Nanobody variants against a Fido domain-containing protein from Hyphomicrobiales

The target was a Fido domain-containing protein from Hyphomicrobiales: MSGWRFLDREIALAIHEHVLAAHGGSVGVISEEALEGALRRPLDLARAAPRCDAARLAAATAAGFIRNHPFMQGKKRVALVALELFLADNGYDLAASDEELFVVMSQFAGREIEEEVLAGWVRDHVVSRAARGDRMRA

The starting binder was this nanobody, numbered sequentially rather than by an antibody scheme: QWQLVESGGGLVQAGGSLRLSCTASGFTSRIEVVGWYRQTAGNEREWVAFIHDDGITYYADSVKGRFTISRDNAKNTVYLQMNSLKPEDTAVYYCAATTQDNDDTLHWGQGTPVTVSS

Predicted complex (target, then binder):
Amino acid sequence: MSGWRFLDREIALAIHEHVLAAHGGSVGVISEEALEGALRRPLDLARAAPRCDAARLAAATAAGFIRNHPFMQGKKRVALVALELFLADNGYDLAASDEELFVVMSQFAGREIEEEVLAGWVRDHVVSRAARGDRMRA
Amino acid sequence: QWQLVESGGGLVQAGGSLRLSCTASGFTSRIEVVGWYRQTAGNEREWVAFIHDDGITYYADSVKGRFTISRDNAKNTVYLQMNSLKPEDTAVYYCAATTQDNDDTLHWGQGTPVTVSS
Repeated sequence: MSGWRFLDREIALAIHEHVLAAHGGSVGVISEEALEGALRRPLDLARAAPRCDAARLAAATAAGFIRNHPFMQGKKRVALVALELFLADNGYDLAASDEELFVVMSQFAGREIEEEVLAGWVRDHVVSRAARGDRMRA
Repeated sequence: QWQLVESGGGLVQAGGSLRLSCTASGFTSRIEVVGWYRQTAGNEREWVAFIHDDGITYYADSVKGRFTISRDNAKNTVYLQMNSLKPEDTAVYYCAATTQDNDDTLHWGQGTPVTVSS
């Protein structure tokens, strides 16, 4: 289905490498199958529900890394960065700090909130770059 | 005050079996992933097998089919059954865990040595 830009394996590994470097982790990909499943999750959702908005797909992107466990360490921070990058690739920014997003991501990871609630939070904080008028190109 | 305590290491002939145990205590947050790394002299630790709190298991390619990870929740213990052991499996085996509130940091046991003689 056209219109959306989804993260691929190379990008996911690059995100994880950066998270490990920042936090001193030592474990890479645990399961290639889990990683492939995580990357397909938002794709499958977009195909099943073509009316999904960017926030719902961003939440699904994060959920893949949280629920499929492709990495031993840093899954919450990988999911946070992946969510932000999905939005940026699709013309959106979050009007929230990384700290605020990490708190809500931790609640999702701990099953205090569900994926739809995470999507609702993202929806409340997402801003289209065109609407902000400070689109930075390029 | 958390602890991860390994046991079950030792000397075994090639083709033999060992069962390692890792017992957890004193954690204030729920343990999410528990498993095993191993380390040979002069090398970095490499992951071996892990089990998630939902029961999903992960294995390094070098041990698939020979090693089995399992969990006994009543004893807060994770086991690594190591069958068909090879001299290449000789290493110090470390229990490692992450918690739900902090998956950025691995919690480590002190290690249990395993020697596989030919």

All structures and binding effects here were computed, not measured, and may be mistaken.

The first mutant put E32P and L106W into the starting binder, the initial template. With both present, the predicted hold on the target loosened. E32 in CDR1 had formed a salt bridge with target K75, and L106 in CDR3 had rested against target M72 and Q73. The mutant could not be placed reliably. Proline removes the charge and constrains the backbone, while tryptophan needs more room than leucine, so either could have been responsible.

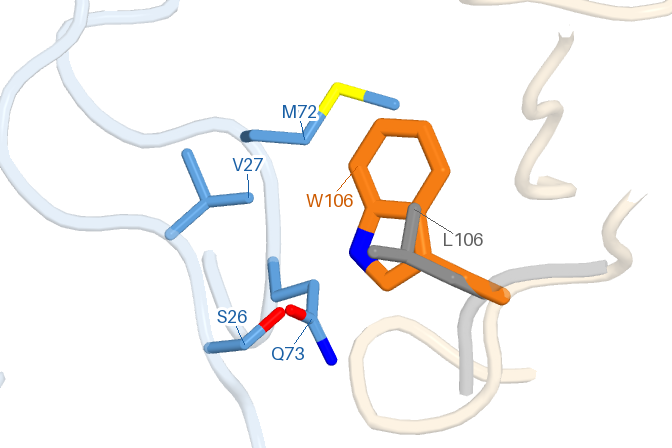
L106W near target S26, V27, M72 and Q73, overlaid on the template's pose, with the old side chain gray, the new one orange and target residues blue. Here and below, any dashes link polar atoms that lie close in one sampled model; the text counts only contacts that most of the models share.

The complex bearing D104K and L106K, both in CDR3, was likely looser than the template's, according to the prediction. Binder D104 had paired with target R77, touched H23 and hydrogen-bonded through its backbone to Q73. No dependable pose emerged. A lysine facing R77 would plausibly turn attraction into repulsion, but that could not be separated from losing the leucine beside target M72.

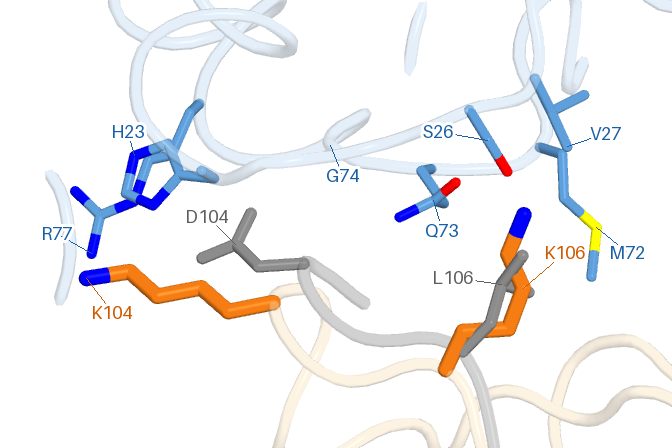
D104K and L106K overlaid on the template's pose, near target H23, M72, Q73 and R77.

What Q100D produced was weaker predicted binding. Q100 in CDR3 had lain against target G110, with a hydrogen bond from its backbone to target K76. The new geometry was uncertain, though a short, charged side chain may have been a poor cover for the surface around that glycine.

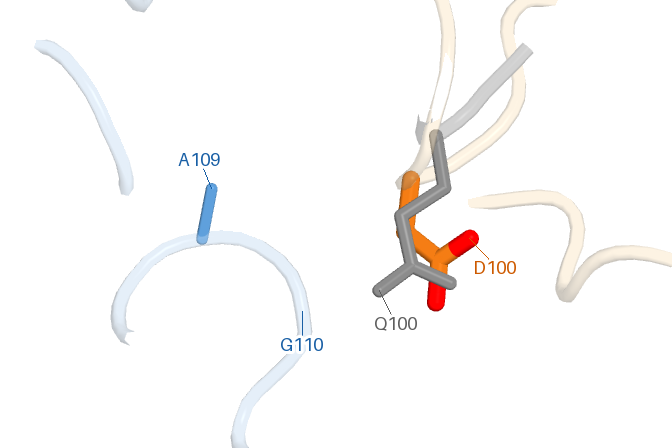
Q100D beside target A109 and G110.

With D103T in place, the binder's hold was expected to loosen. D103 in CDR3 had nestled against target G74, K75 and K76, bonding backbone to backbone with G74 while its side chain hydrogen-bonded to the main chain of the two lysines. A carboxylate is well suited to accepting bonds from consecutive backbone NH groups. Neutral, branched threonine probably could not do the same, although there was no trustworthy pose to check.

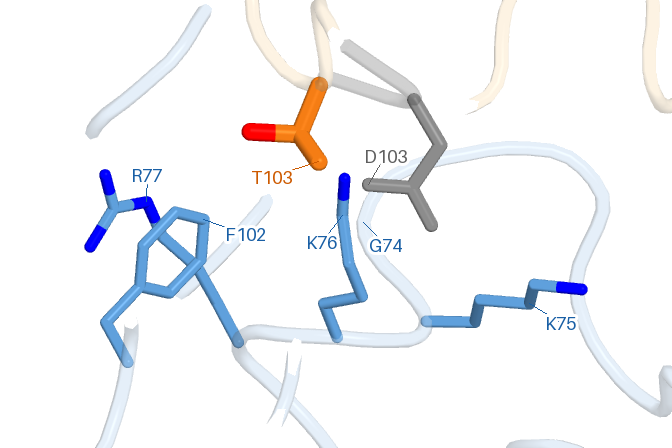
D103T overlaid on the template's pose, near target G74, K75, K76 and R77.

The mutant carrying E32Y in CDR1 was predicted to form a looser complex than the template. Its placement was unresolved, but tyrosine cannot reproduce the glutamate's salt bridge with target K75. Since this replacement came alone, it suggested that the negative charge was useful, with the ring's bulk another possible cost.

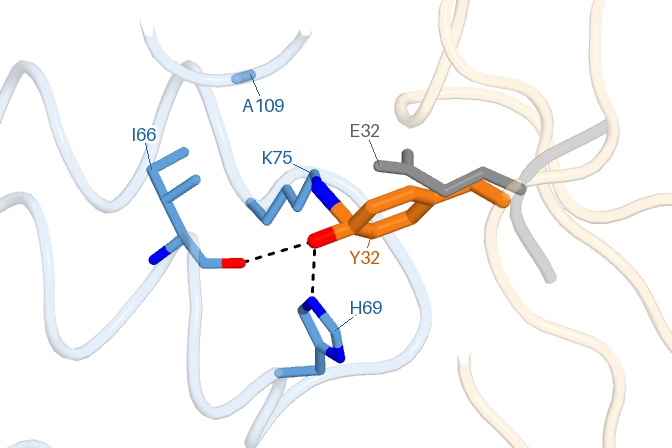
E32Y with target I66, H69, K75 and A109.

N102D left predicted binding about the same, and the template was kept. N102 in CDR3 had only grazed target K76, and the aspartate found no lasting partner, while binder Q100 lost contact with target G110. Simply putting an acid near a lysine did not create a salt bridge.

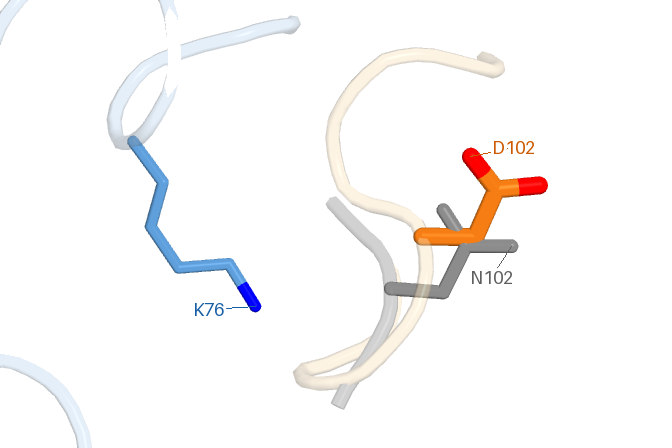
N102D near target K76.

When D103S was present, the modelled grip slackened. No convincing bound arrangement was found. Serine is small and unbranched, so threonine's branching alone seemed an unlikely explanation for the earlier result. Both lack the carboxylate that had engaged the backbone of target K75 and K76.

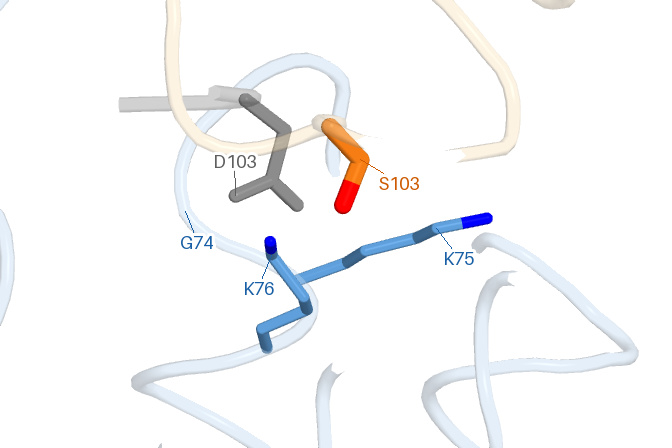
D103S beside target G74, K75 and K76.

The complex with H52F in CDR2 was computed to be about as tight as the template's, and the replacement was not kept. Histidine had touched and hydrogen-bonded to target H69, whereas phenylalanine leaned on both H69 and I30 without that bond. Binder D54 gained a hydrogen bond to target H69, and binder D103 a salt bridge to target K76, so gains and losses may have cancelled.

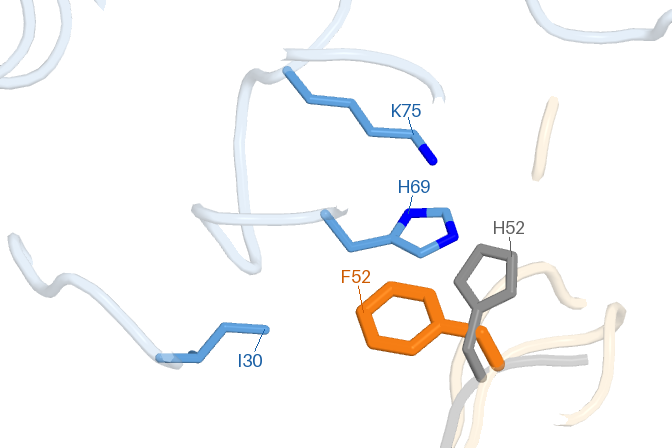
H52F with target I30, H69 and K75.

What D101L yielded was essentially unaltered predicted binding, so the template stayed. D101 in CDR3 had used its backbone to hydrogen-bond to target K76. Leucine merely brushed that residue, and binder H52 picked up a bond to target K75. Unlike D103, this aspartate seemed to contribute little through its side chain.

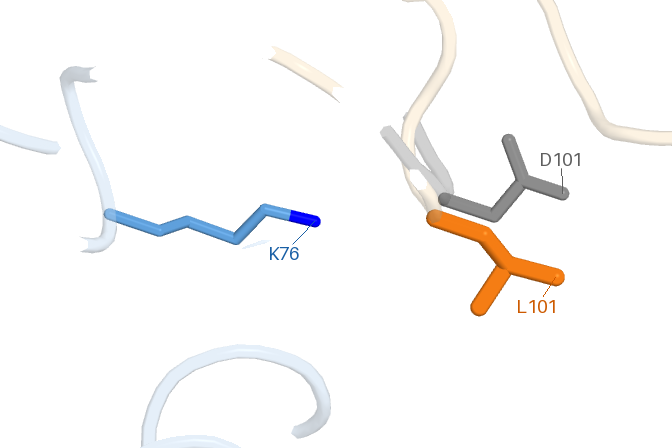
D101L near target K76.

Given H52Y and L106K together, the binder's hold was predicted to weaken. The original residues had contacted target H69 and the M72/Q73 patch respectively, and the mutant had no well-defined pose. Because phenylalanine had been tolerated at binder position 52, suspicion fell on the lysine, but tyrosine's extra hydroxyl could not be excluded.

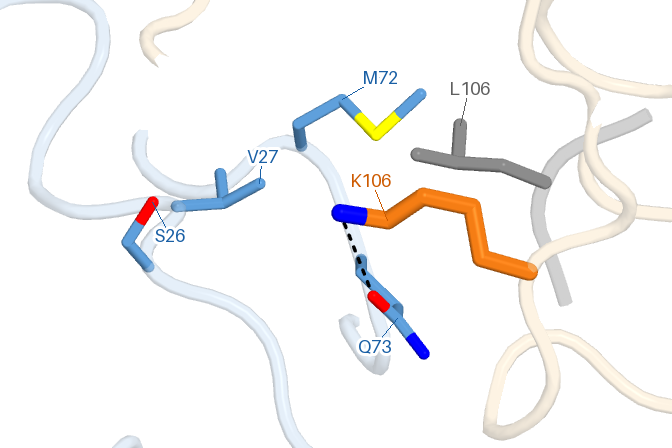
L106K near target S26, V27, M72 and Q73.

The complex bearing H52N was predicted to be tighter than the template's, and this mutant became the new template. Asparagine stayed against target H69, though in this model it lacked the histidine's hydrogen bond. A smaller polar residue may have fitted more comfortably, but the contacts did not explain the gain.

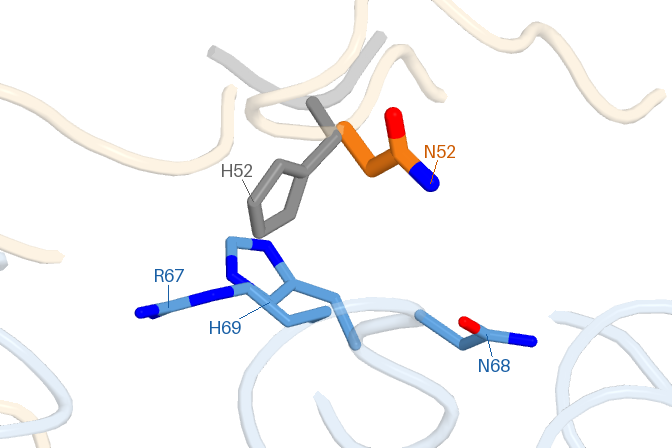
H52N near target R67, N68 and H69, with the previous binder overlaid on the new pose.

V34M in CDR1 resulted in weaker computed binding than the H52N template. Binder V34 had made no consistent contact with the target, and the mutant's position was uncertain, so contacts offered no explanation. This position generally points into a nanobody's core, where a longer side chain might disturb the support for the loops.

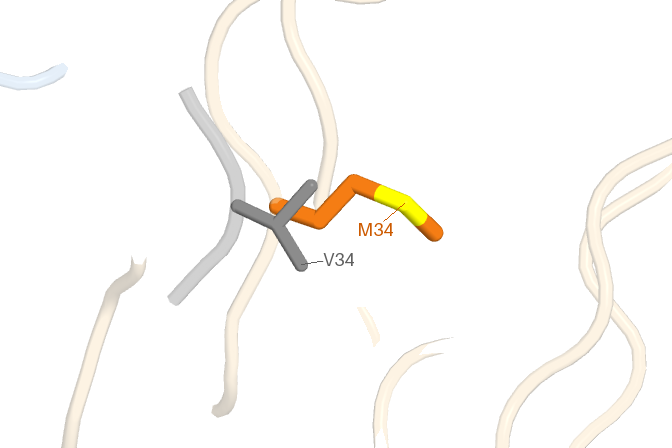
V34M in the binder, with no target residue near enough to draw.

Once Y58N and Q100F were introduced, the predicted hold tightened, and both were carried forward. Y58 in CDR2 had lain across target S31, E33 and A34, while asparagine sat against target I30 and hydrogen-bonded to its backbone. F100 in CDR3 retained the backbone bond to target K76 and covered A109 as well as G110.

Elsewhere, binder T98 shifted from target M72 to Q73, binder D54 lost a salt bridge to target R111, and binder D103 lost its packing against target K75. An aromatic ring can lie closely over alanine and glycine, which would fit the contrast with Q100D, but neither replacement was tested alone and the credit belonged to the pair.

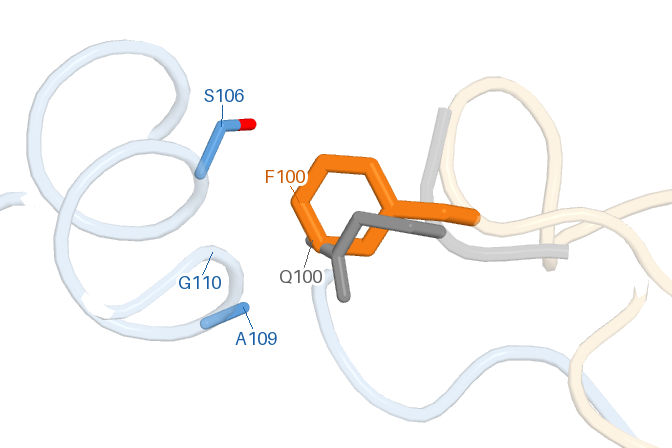
Q100F with target S106, A109 and G110.

With N58H, the modelled complex was far tighter than its template, and this mutant took over that role. Histidine gave up the asparagine's bond to the target I30 backbone, contacted both I30 and S31, and hydrogen-bonded to the backbone of target H69. Binder F50 gained contacts with target H69 and M72, and binder framework residue Y37 met M72 as binder V33 eased away from it. The imidazole probably helped by offering a flat packing surface and a polar group that reached a second target loop.

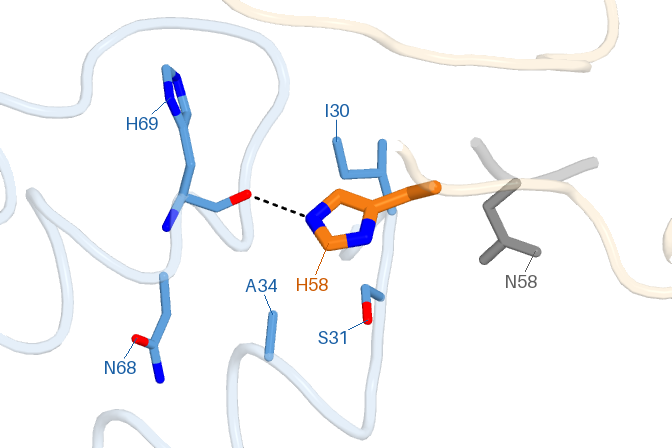
N58H among target I30, S31, A34, N68 and H69.

What D54N and D103A produced together was far weaker predicted binding. In the current template, D54 in CDR2 again formed a salt bridge with target R111, while D103 held the target backbone from G74 to K76. Both carboxylates were removed, and no credible pose remained. The earlier replacements at 103 made alanine a likely contributor, leaving the cost of D54N unknown.

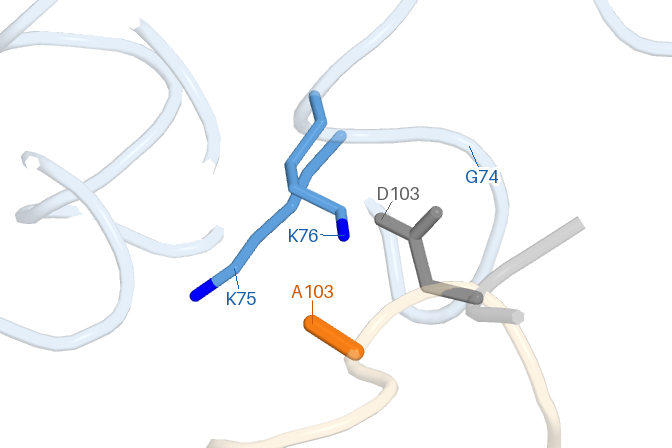
D103A beside target G74, K75 and K76.

With F50P in CDR2, the binder's hold was expected to loosen greatly. Phenylalanine had spanned target I30, H69 and M72, but proline reached only I30. Binder N52 lost a hydrogen bond to target H69 that it made in this template, and binder H58 came off target I30, although binder V33 regained target M72. The ring appeared to support the whole patch, and proline may also have distorted the strand.

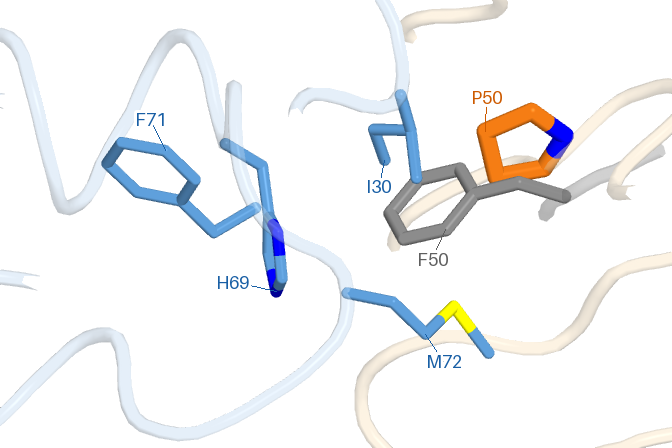
F50P with target I30, H69, F71 and M72.

The binder bearing V33A in CDR1 formed a tighter predicted complex and became the template. Valine and alanine alike only skimmed target H69 and M72. Binder D103 recovered its packing against target K75, while binder Y37 lost target M72. Trimming the side chain may have let neighbouring residues settle, but the direct contacts gave no clear reason.

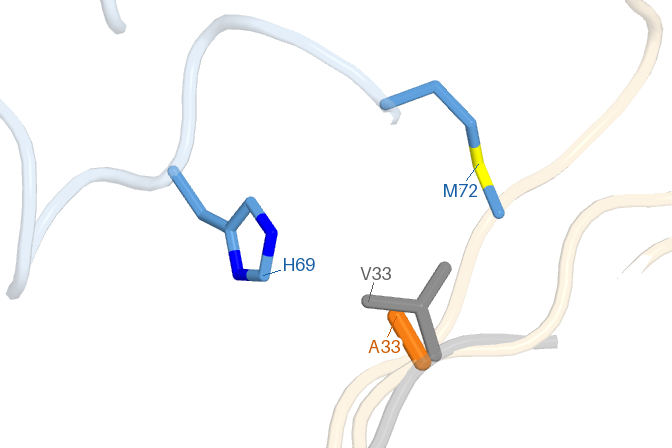
V33A near target H69 and M72.

D103W led to much weaker binding in the prediction. Tryptophan contacted target K76, R77, L80, F102 and M105 and hydrogen-bonded to S106, but the aspartate's bonds to the target backbone were gone. Binder E32 and D53 gained salt bridges to target K76 and R111 respectively, and binder N102 a backbone bond to K76. Meanwhile binder N52 and H58 lost their bonds to target H69, and binder T98 left target Q73. The new contacts apparently could not make up for the well-placed hydrogen bonds they displaced.

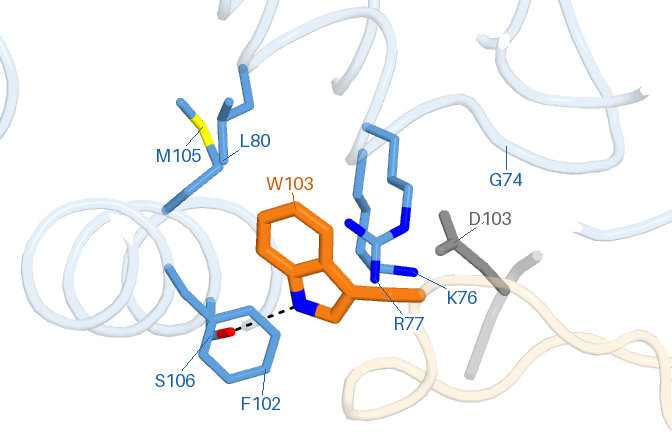
D103W among target K76, R77, L80, F102, M105 and S106.

The best design overall carried V33A, H52N, Y58H and Q100F relative to the start, and was predicted to bind far better, with a confidently modelled interface. Its sequence was: QWQLVESGGGLVQAGGSLRLSCTASGFTSRIEAVGWYRQTAGNEREWVAFINDDGITHYADSVKGRFTISRDNAKNTVYLQMNSLKPEDTAVYYCAATTFDNDDTLHWGQGTPVTVSS

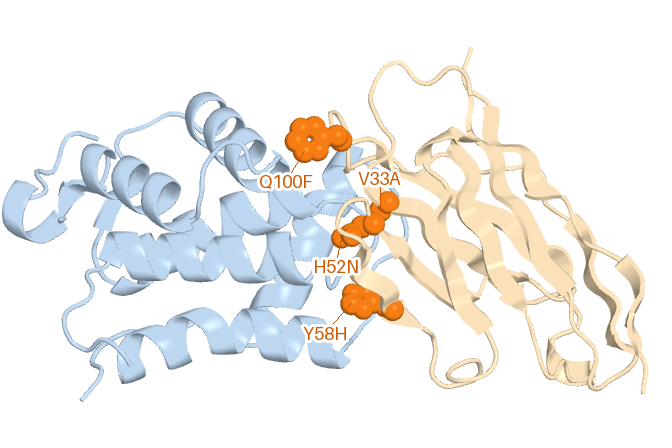
The final complex, with the target pale blue, the binder pale orange and side chains that differ from the start as orange spheres.

For this target, the predictions most consistently favored aspartate at binder position 103, bonded to the target backbone from G74 to K76. Around target I30, H69 and M72, they favored phenylalanine at binder position 50, a compact asparagine at 52 and a histidine at 58 that could both pack and hydrogen-bond, with a small alanine at 33. An acid at binder position 32 suited target K75.

On evidence from paired replacements only, the predictions also favored binder F100 over target A109 and G110, binder D54 facing target R111, binder D104 beside target H23, and binder L106 against target M72 and Q73. Binder positions 101 and 102 each tolerated the one replacement tried. The changes they disfavored in the binder were giving up the carboxylate at 103 or 32, proline at 50, aspartate at 100, methionine at 34, and the combinations that put lysine at 104 or 106.